# A minibinder against a putative amidohydrolase

The starting design was a 94-residue minibinder modelled against a putative amidohydrolase (omega amidase) from Bacillota, possibly a single domain of it.

Target: MDKIKVAAVQMPTVADKMENVRAVKDYLDKLKDYKPDFVVLPEMFCCPYQTSNFPVYAEKDGGPVWTQLSEYARQYGIYLIGGSVPEKDDQGSVYNTSYIFDRQGKQTGKHRKVHLFDIDIIGGQNF

Starting design: MKEPTKAEADNLLVLLDKELKENREAVKALKGPNPEEARKKINETAAKIVKLILEVFPGVKEDEEVELIVIGPKRLRVKPGRVIANVILLYEAV

Predicted structure:
């Protein structure tokens, strides 16, 4: 009976964004003979997890990291799930964003973590 | 394999956010004072991630087996082959 195969990747993060993205390929190569159906990446795998880094590492939707993850999903024939990356919109807001790519490299899911700020307006106080 | 709707896929990512964050923190904790607790948490969060995925995609039936491998840096020591409710947890020492 064929099993559904899931691989959860646990990888450290280094400062170089594209080095982290290439490390994903190294794990996918190690998983080649296992032939997973799903591969799950960790949160903020491509960016050291400090909020001061998110704007520096952030890309618009469809940027280089998105493109490489899409290509990995297609090349390895996997659902590439989760993880997250810093994403910026046209207004410069930065999000912690997760994607799902199917076996053809098509994005089938997206979730932005929304950060709400209580902004202390001049003369006001928050309770 | 059943394809989820966009809403189901988006909701899966919402639910995974907590487990992915806890998994990443547990991996960092391997270098801390309690590596056995860190390994337990890694395994626990990985199993929850699998269950969340399968509730949205194919669903887990009583007679269907799901295999999970956790792959990480070569210093991560894992034990092969245990079963958690139709999920066979395979650890790879890498």
């Amino acid at each position: 009976m064929d099993k559904i195969k899931v691989a959860a990747v646990q990888m450290p993060t280094v400062a170089d964004k594209m080095e982290n993205v290439r490390a994903v390929k190294d794990y996918l190569d190690k998983l080649k003979d296992y032939k997973p159906d799903f591969v799950v990446l960790p949160e903020m795998f491509c960016c050291p997890y400090q909020t001061s880094n998110f704007p520096v590492y952030a890309e618009k939707d469809g940027g280089p990291v998105w493109t490489q993850l899409s290509e990995y999903a297609r090349q390895y024939g996997i659902y590439l799930i989760g993880g997250s990356v810093p994403e910026k919109d046209d207004q410069g807001s930065v999000y912690n964003t997760s994607y799902i790519f199917d076996r053809q490299g098509k994005q089938t899911g997206k979730h932005r973590k929304v950060h709400l700020f209580d902004i202390d307006i001049i003369g006001g106080q928050n309770f | 394999m059943k394809e989820p709707t966009k809403a189901e896929a988006d909701n899966l990512l919402v639910l995974l956010d907590k487990e992915l964050k806890e998994n990443r923190e547990a991996v960092k904790a391997l270098k801390g004072p309690n590596p056995e607790e860190a390994r337990k948490k890694i395994n626990e969060t990985a199993a929850k991630i699998v269950k969340l995925i399968l509730e949205v995609f194919p669903g887990v039936k009583e007679d269907e087996e799901v295999e999970l491998i956790v792959i990480g840096p070569k210093r991560l020591r894992v034990k092969p082959g245990r079963v958690i409710a139709n999920v066979i947890l395979l650890y790879e020492a890498v």

The binder's first helix lay across target residues 98–100 and 109–111, and its second covered the target's Ile4, Val6, Phe38, Val40, Tyr79 and Ile81. Binder residues 65–71 paired, backbone to backbone, with the target strand from Ile4 to Gln10. All structures and binding effects here, however plausible, were computed rather than measured.

## Step 1: Leu13Trp and Leu76Gln

Leu13, in the first helix, packed against target residues 98–100 and 109–111; Leu76 had no lasting contact. Predicted binding after these changes was reduced. Trp13 shifted toward the target's Gly83, Ser84 and Lys113, perhaps too bulky for leucine's site.

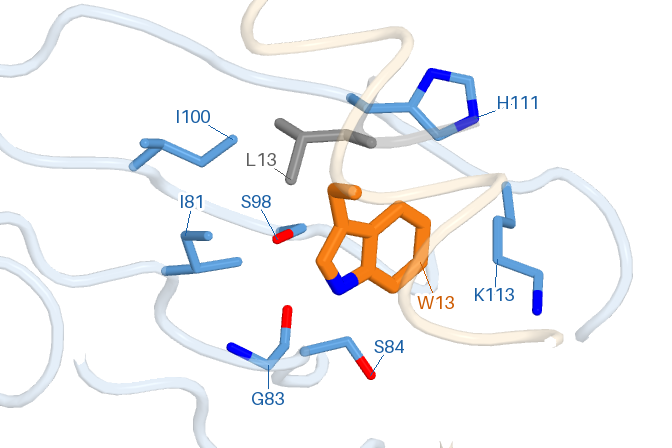
Leu13Trp near target Ser98, His111 and Lys113, with the old side chain gray, the new orange and target residues blue. The close-ups each come from a single predicted structure, whose polar contacts are dashed; the text counts only contacts that most of the models share.

## Step 2: Leu12Gly and Leu16Phe

These first-helix leucines grazed the target's Ile100 and Ile81, respectively. With both replaced, the complex was expected to form less readily. No reliable pose emerged; glycine may have loosened the helix, or phenylalanine crowded it.

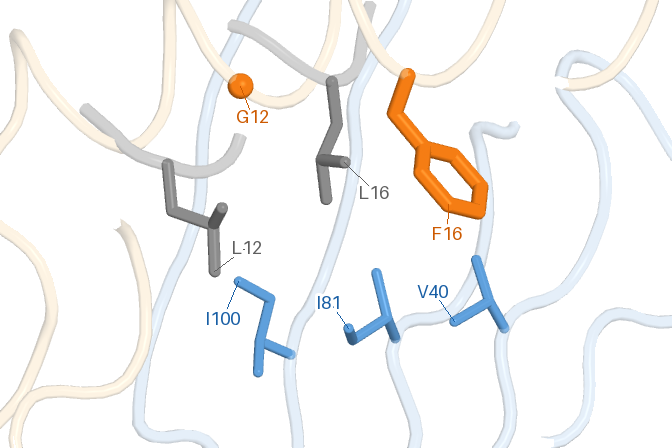
Leu12Gly and Leu16Phe with target Val40, Ile81 and Ile100.

## Step 3: Ile42Pro and Ile49Glu

In the second helix, Ile49 rested on the target's Val40, while Ile42 made no consistent contact. The variant was predicted to be far less able to bind and could not be placed confidently. Proline in a helix and charge against valine were both plausible causes.

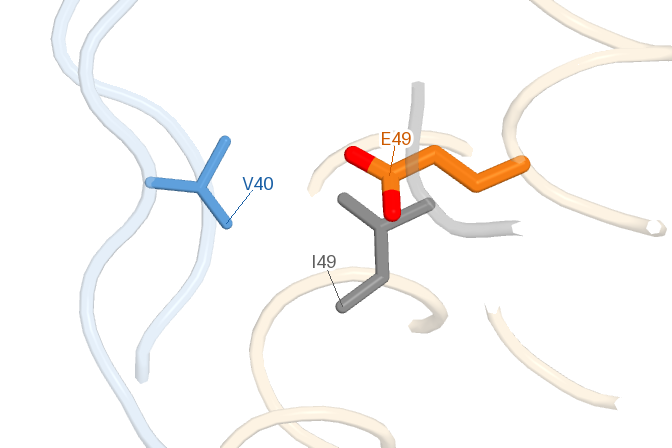
Ile49Glu beside target Val40, with the variant laid onto the earlier pose.

## Step 4: Leu12Val and Pro73Phe

Leu12 brushed the target's Ile100, and Pro73, in a loop, lay against the target's Pro12. Computed binding fell. The pose was uncertain, leaving no contacts to explain why.

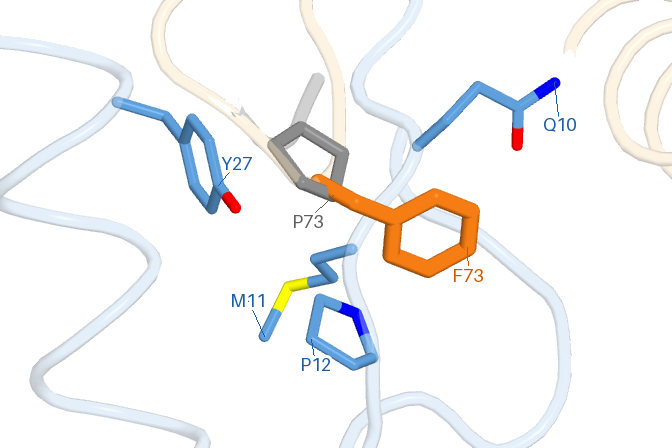
Pro73Phe near target Gln10, Pro12 and Tyr27.

## Step 5: Leu12Ala and Gly72Pro

Leu12 lightly touched the target's Ile100, as Gly72, ending the paired strand, did the target's Gln10 and Tyr27. The complex was predicted to form far less readily, with no dependable pose. Proline may have forbidden a backbone shape that glycine allowed.

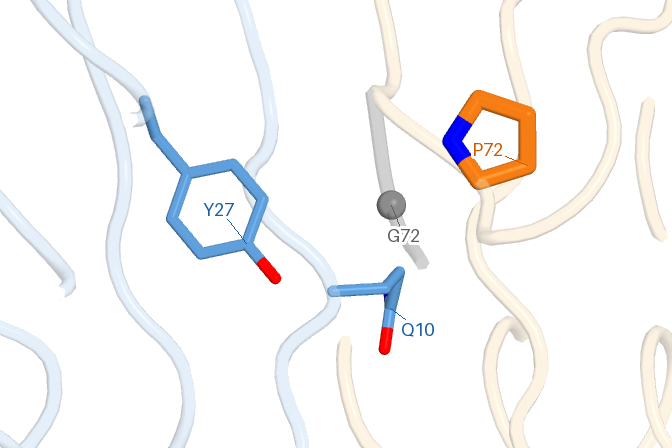
Gly72Pro with target Gln10 and Tyr27.

## Step 6: Asp10Pro and Val66Lys

Asp10, in the first helix, hydrogen-bonded to the backbone of target Lys110; loop residue Val66 packed on target Ile4. The modelled variant was less able to bind. Lys66 kept its contact, but the pose moved and Pro10 merely grazed target His111. Losing the hydrogen bond and straining the helix probably contributed.

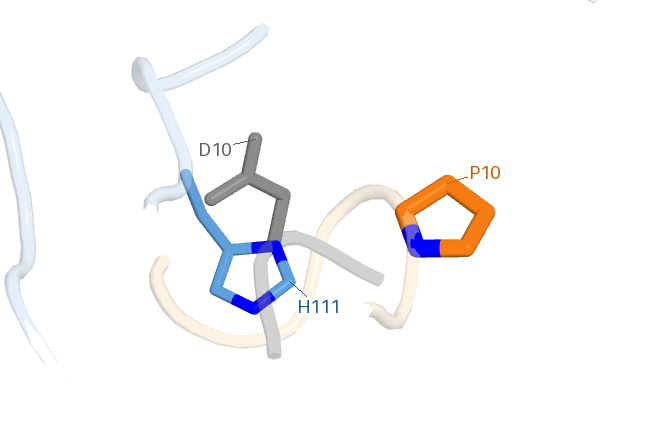
Asp10Pro beside target His111, with the old binder laid onto the new pose.

## Step 7: Glu3Ile and Leu54Asp

Loop residue Glu3 skimmed the target's Tyr79, and Leu54, in the second helix, covered the target's Ile4. Predicted binding dropped sharply, and no trustworthy pose was found. Aspartate was probably a poor partner for that hydrophobic side chain.

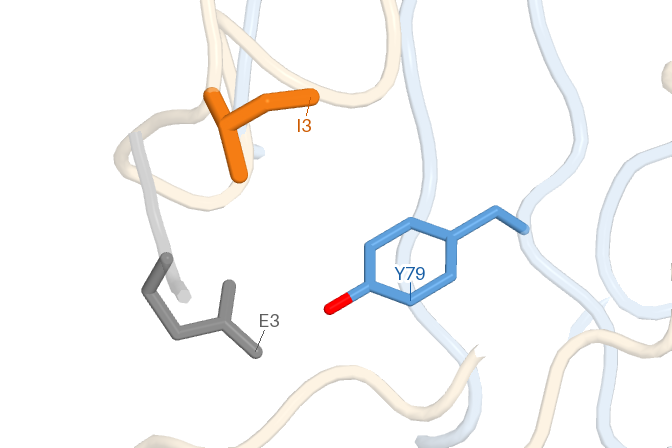
Glu3Ile beside target Tyr79, with the variant laid onto the earlier pose.

## Step 8: Val60Ala and Ile71Leu

Loop residue Val60 had no stable contact. Ile71 paired with the target's Ala8 and Gln10 and packed on its Val9, Tyr27, Lys30 and Leu31. The complex was expected to form about as readily, and the running best stood. Ala60 brushed target Ile4, while Leu71 kept the backbone bonds and the packing on Tyr27 and Leu31, which apparently sufficed.

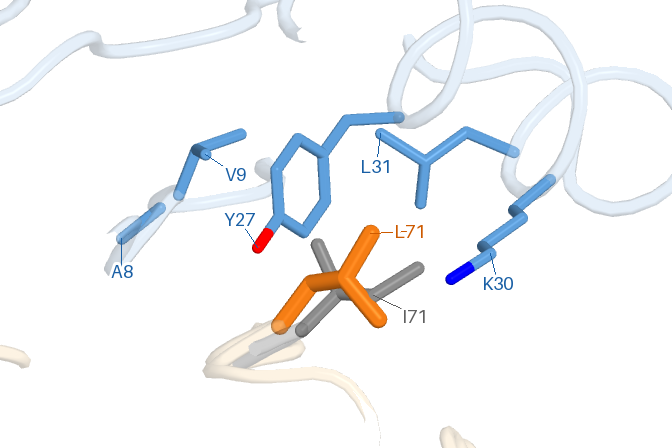
Ile71Leu among target Val9, Tyr27, Lys30 and Leu31.

## Step 9: Arg24Leu and Ile53Gly

Arg24, in the first helix, hydrogen-bonded to the backbone of target Glu43; Ile53, in the second, packed on target Phe38 and Ile81. The variant was predicted to be much less able to bind and had no convincing pose. Either loss could have mattered, since leucine's side chain cannot hydrogen-bond and glycine offers nothing to pack.

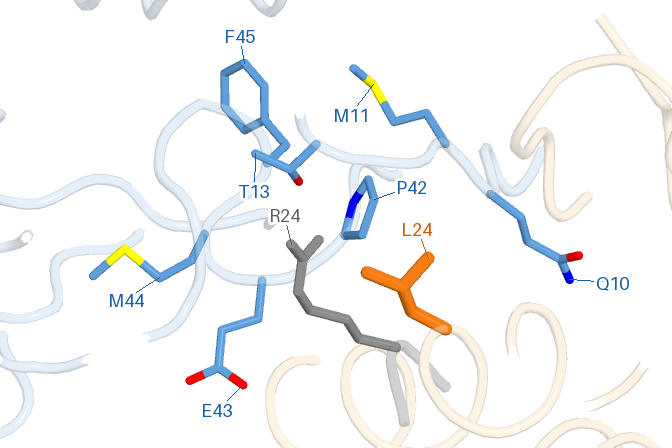
Arg24Leu near target Gln10 and Glu43, with the variant laid onto the earlier pose.

## Step 10: Ala9Arg and Leu20Glu

In the first helix, Ala9 lightly touched target Ile100, Thr108 and Gly109, and Leu20 grazed target Val40, Leu41, Glu43 and Gly83. Computed binding was reduced. Arg9 gained packing on Ile100 and Thr108 and a hydrogen bond to the latter's backbone. Glu20, however, pressed against Val40, where its charge may have outweighed those gains.

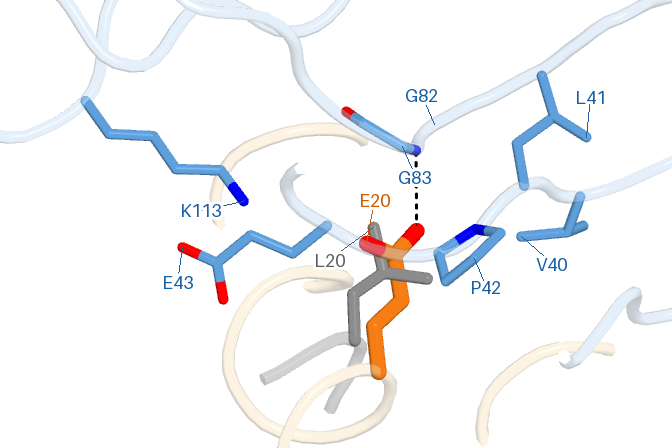
Leu20Glu near target Val40, Leu41 and Glu43.

## Step 11: Met1Glu and Leu12Asp

The binder's Met1 lay on target Phe38 and Tyr79, and Leu12 brushed target Ile100. The complex was predicted to form about as readily, so neither change was kept. Both new residues lost touch with the target. The pose shifted, and new contacts, including a salt bridge from binder Lys21 to target Glu43, may have compensated.

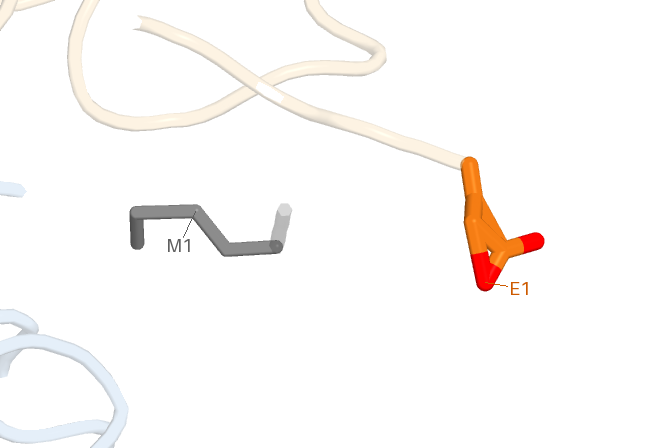
Met1Glu, with the old binder laid onto the new pose and no target residue close enough to draw.

## Step 12: Leu13Glu and Arg24Met

Leu13 occupied the site around target Ile100 and His111, and Arg24 bonded to the backbone of target Glu43. The variant was expected to be less able to bind. In a shifted pose, Glu13 formed a salt bridge with target Lys113 but approached the like-charged Glu43, and Met24 lost contact. As with tryptophan, leaving leucine's site probably carried a cost.

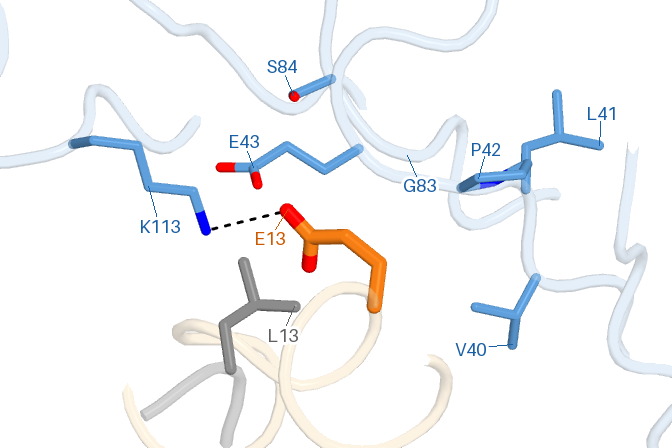
Leu13Glu near target Glu43 and Lys113, with the old binder laid onto the new pose.

## Step 13: Phe57Tyr and Pro58Met

At the end of the second helix, Phe57 packed on target Phe38 and Tyr79, while Pro58 had no lasting contact. Predicted binding improved, and this variant became the running best. Tyr57 kept both aromatic partners, and Met58 reached target Ile4, plausibly extending the hydrophobic interface.

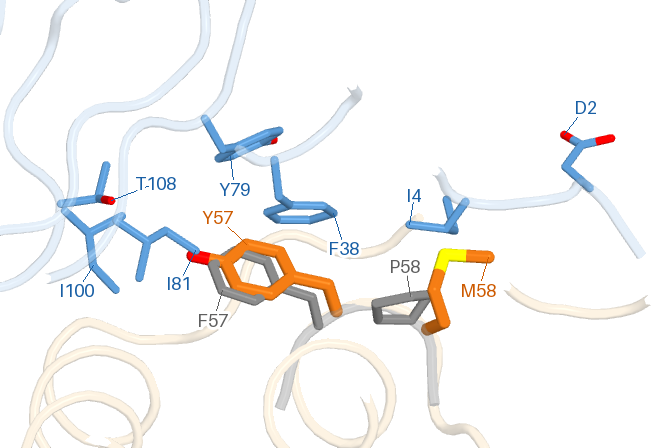
Phe57Tyr and Pro58Met with target Ile4, Phe38 and Tyr79.

## Step 14: Pro80Leu and Arg82Asn

Neither Pro80, in the second strand, nor Arg82, in the following loop, consistently touched the target. The complex was predicted to form far more readily, and both changes were carried forward. Leu80 still made no steady contact, but Asn82 paired its backbone with target Asp2, on which binder Met58 and Val83 now packed. Since the new bond involved only backbone, the benefit may have come from reshaping the chain.

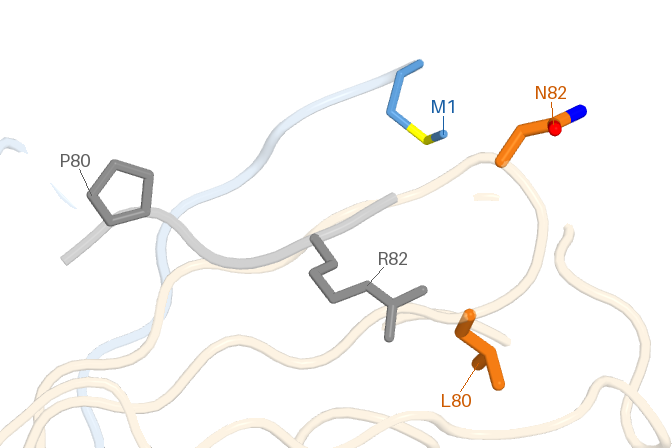
Pro80Leu and Arg82Asn with target Met1, the old binder laid onto the new pose.

## Step 15: Asp17Tyr and Ile88Arg

By now the binder's third strand had taken over the pairing with the target. There, Ile88 bonded to the backbone of target Val6 and Ala8 and packed on target Ala7, Leu31 and Tyr34. Asp17, in the first helix, hydrogen-bonded to target His111 and touched target Lys113.

The modelled variant was about as able to bind and was not adopted. Tyr17 packed on target Glu43 and Lys113. Arg88 retained the Tyr34 contact and the backbone bonds, which may have mattered more than the lost packing.

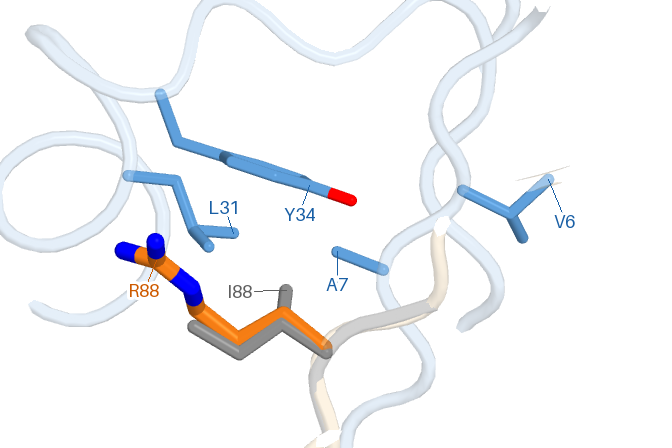
Ile88Arg with target Val6, Ala7, Leu31 and Tyr34.

## Step 16: Tyr57Phe and Leu90Tyr

Tyr57 lay on target Phe38 and Tyr79. Leu90, in the third strand, paired with target Ala8 and Gln10 and packed on target Val9, Tyr27 and Leu31. Computed binding was essentially unchanged, and the running best remained. Both replacements kept these contacts, Phe57 adding target Ile81 and Tyr90 target Lys30. The hydroxyl of Tyr57 therefore seemed dispensable.

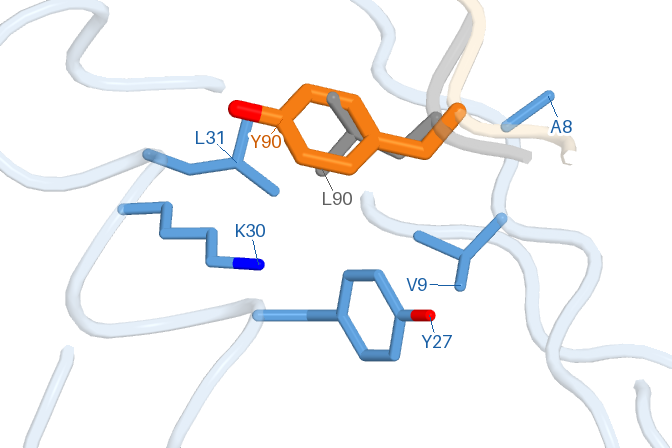
Leu90Tyr among target Val9, Tyr27, Lys30 and Leu31.

## Step 17: Val27Thr and Ala85Met

Val27, in the first helix, packed on target Gln10; Ala85, in the third strand, grazed target Ile4. The complex was expected to form far less readily. Thr27 kept its contact, but Met85 had none, and binder Asn82 and Val83 lost target Asp2. The bulkier methionine may have dislodged that end of the strand.

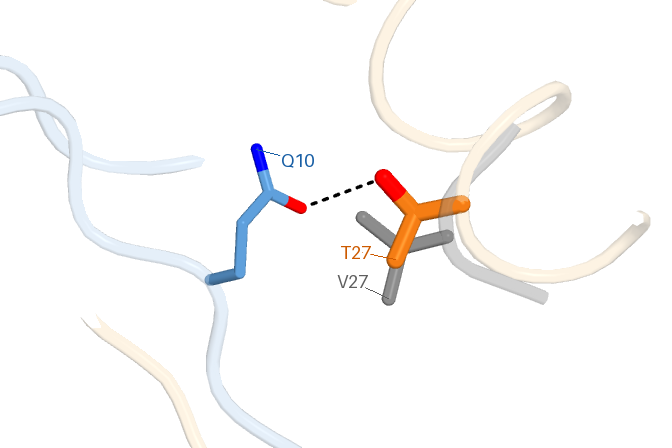
Val27Thr beside target Gln10.

## What the target wants

The best design came from step 14 and carried Phe57Tyr, Pro58Met, Pro80Leu and Arg82Asn. It was predicted to bind far better than the start, with a confidently modelled interface.

Final design: MKEPTKAEADNLLVLLDKELKENREAVKALKGPNPEEARKKINETAAKIVKLILEVYMGVKEDEEVELIVIGPKRLRVKLGNVIANVILLYEAV

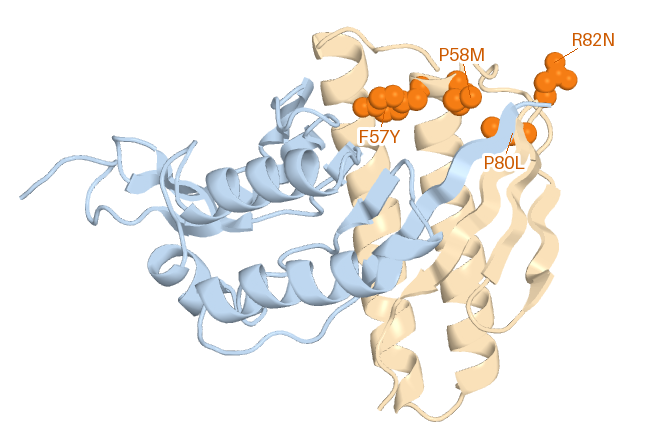
The final complex, with the target pale blue, the binder pale orange and changed side chains as orange spheres.

Because changes came in pairs, individual roles remained inferences. The predictions favored backbone pairing along the target from Asp2 to Gln10, supplied by binder residues 82–90. Side chains at binder positions 88 and 90 could vary while that pairing held, whereas 85 seemed best kept small.

They also favored hydrophobic side chains at binder positions 49, 53, 54 and 58, covering target Val40, Phe38, Ile81 and Ile4, and an aromatic ring at 57 against target Phe38 and Tyr79. In the first helix, they favored leucine at 13, with Asp10 and Arg24 hydrogen-bonding to the target's backbone. They argued against acidic residues at binder positions 13, 20, 49 and 54, and against introducing proline or glycine into the helices, or proline at position 72.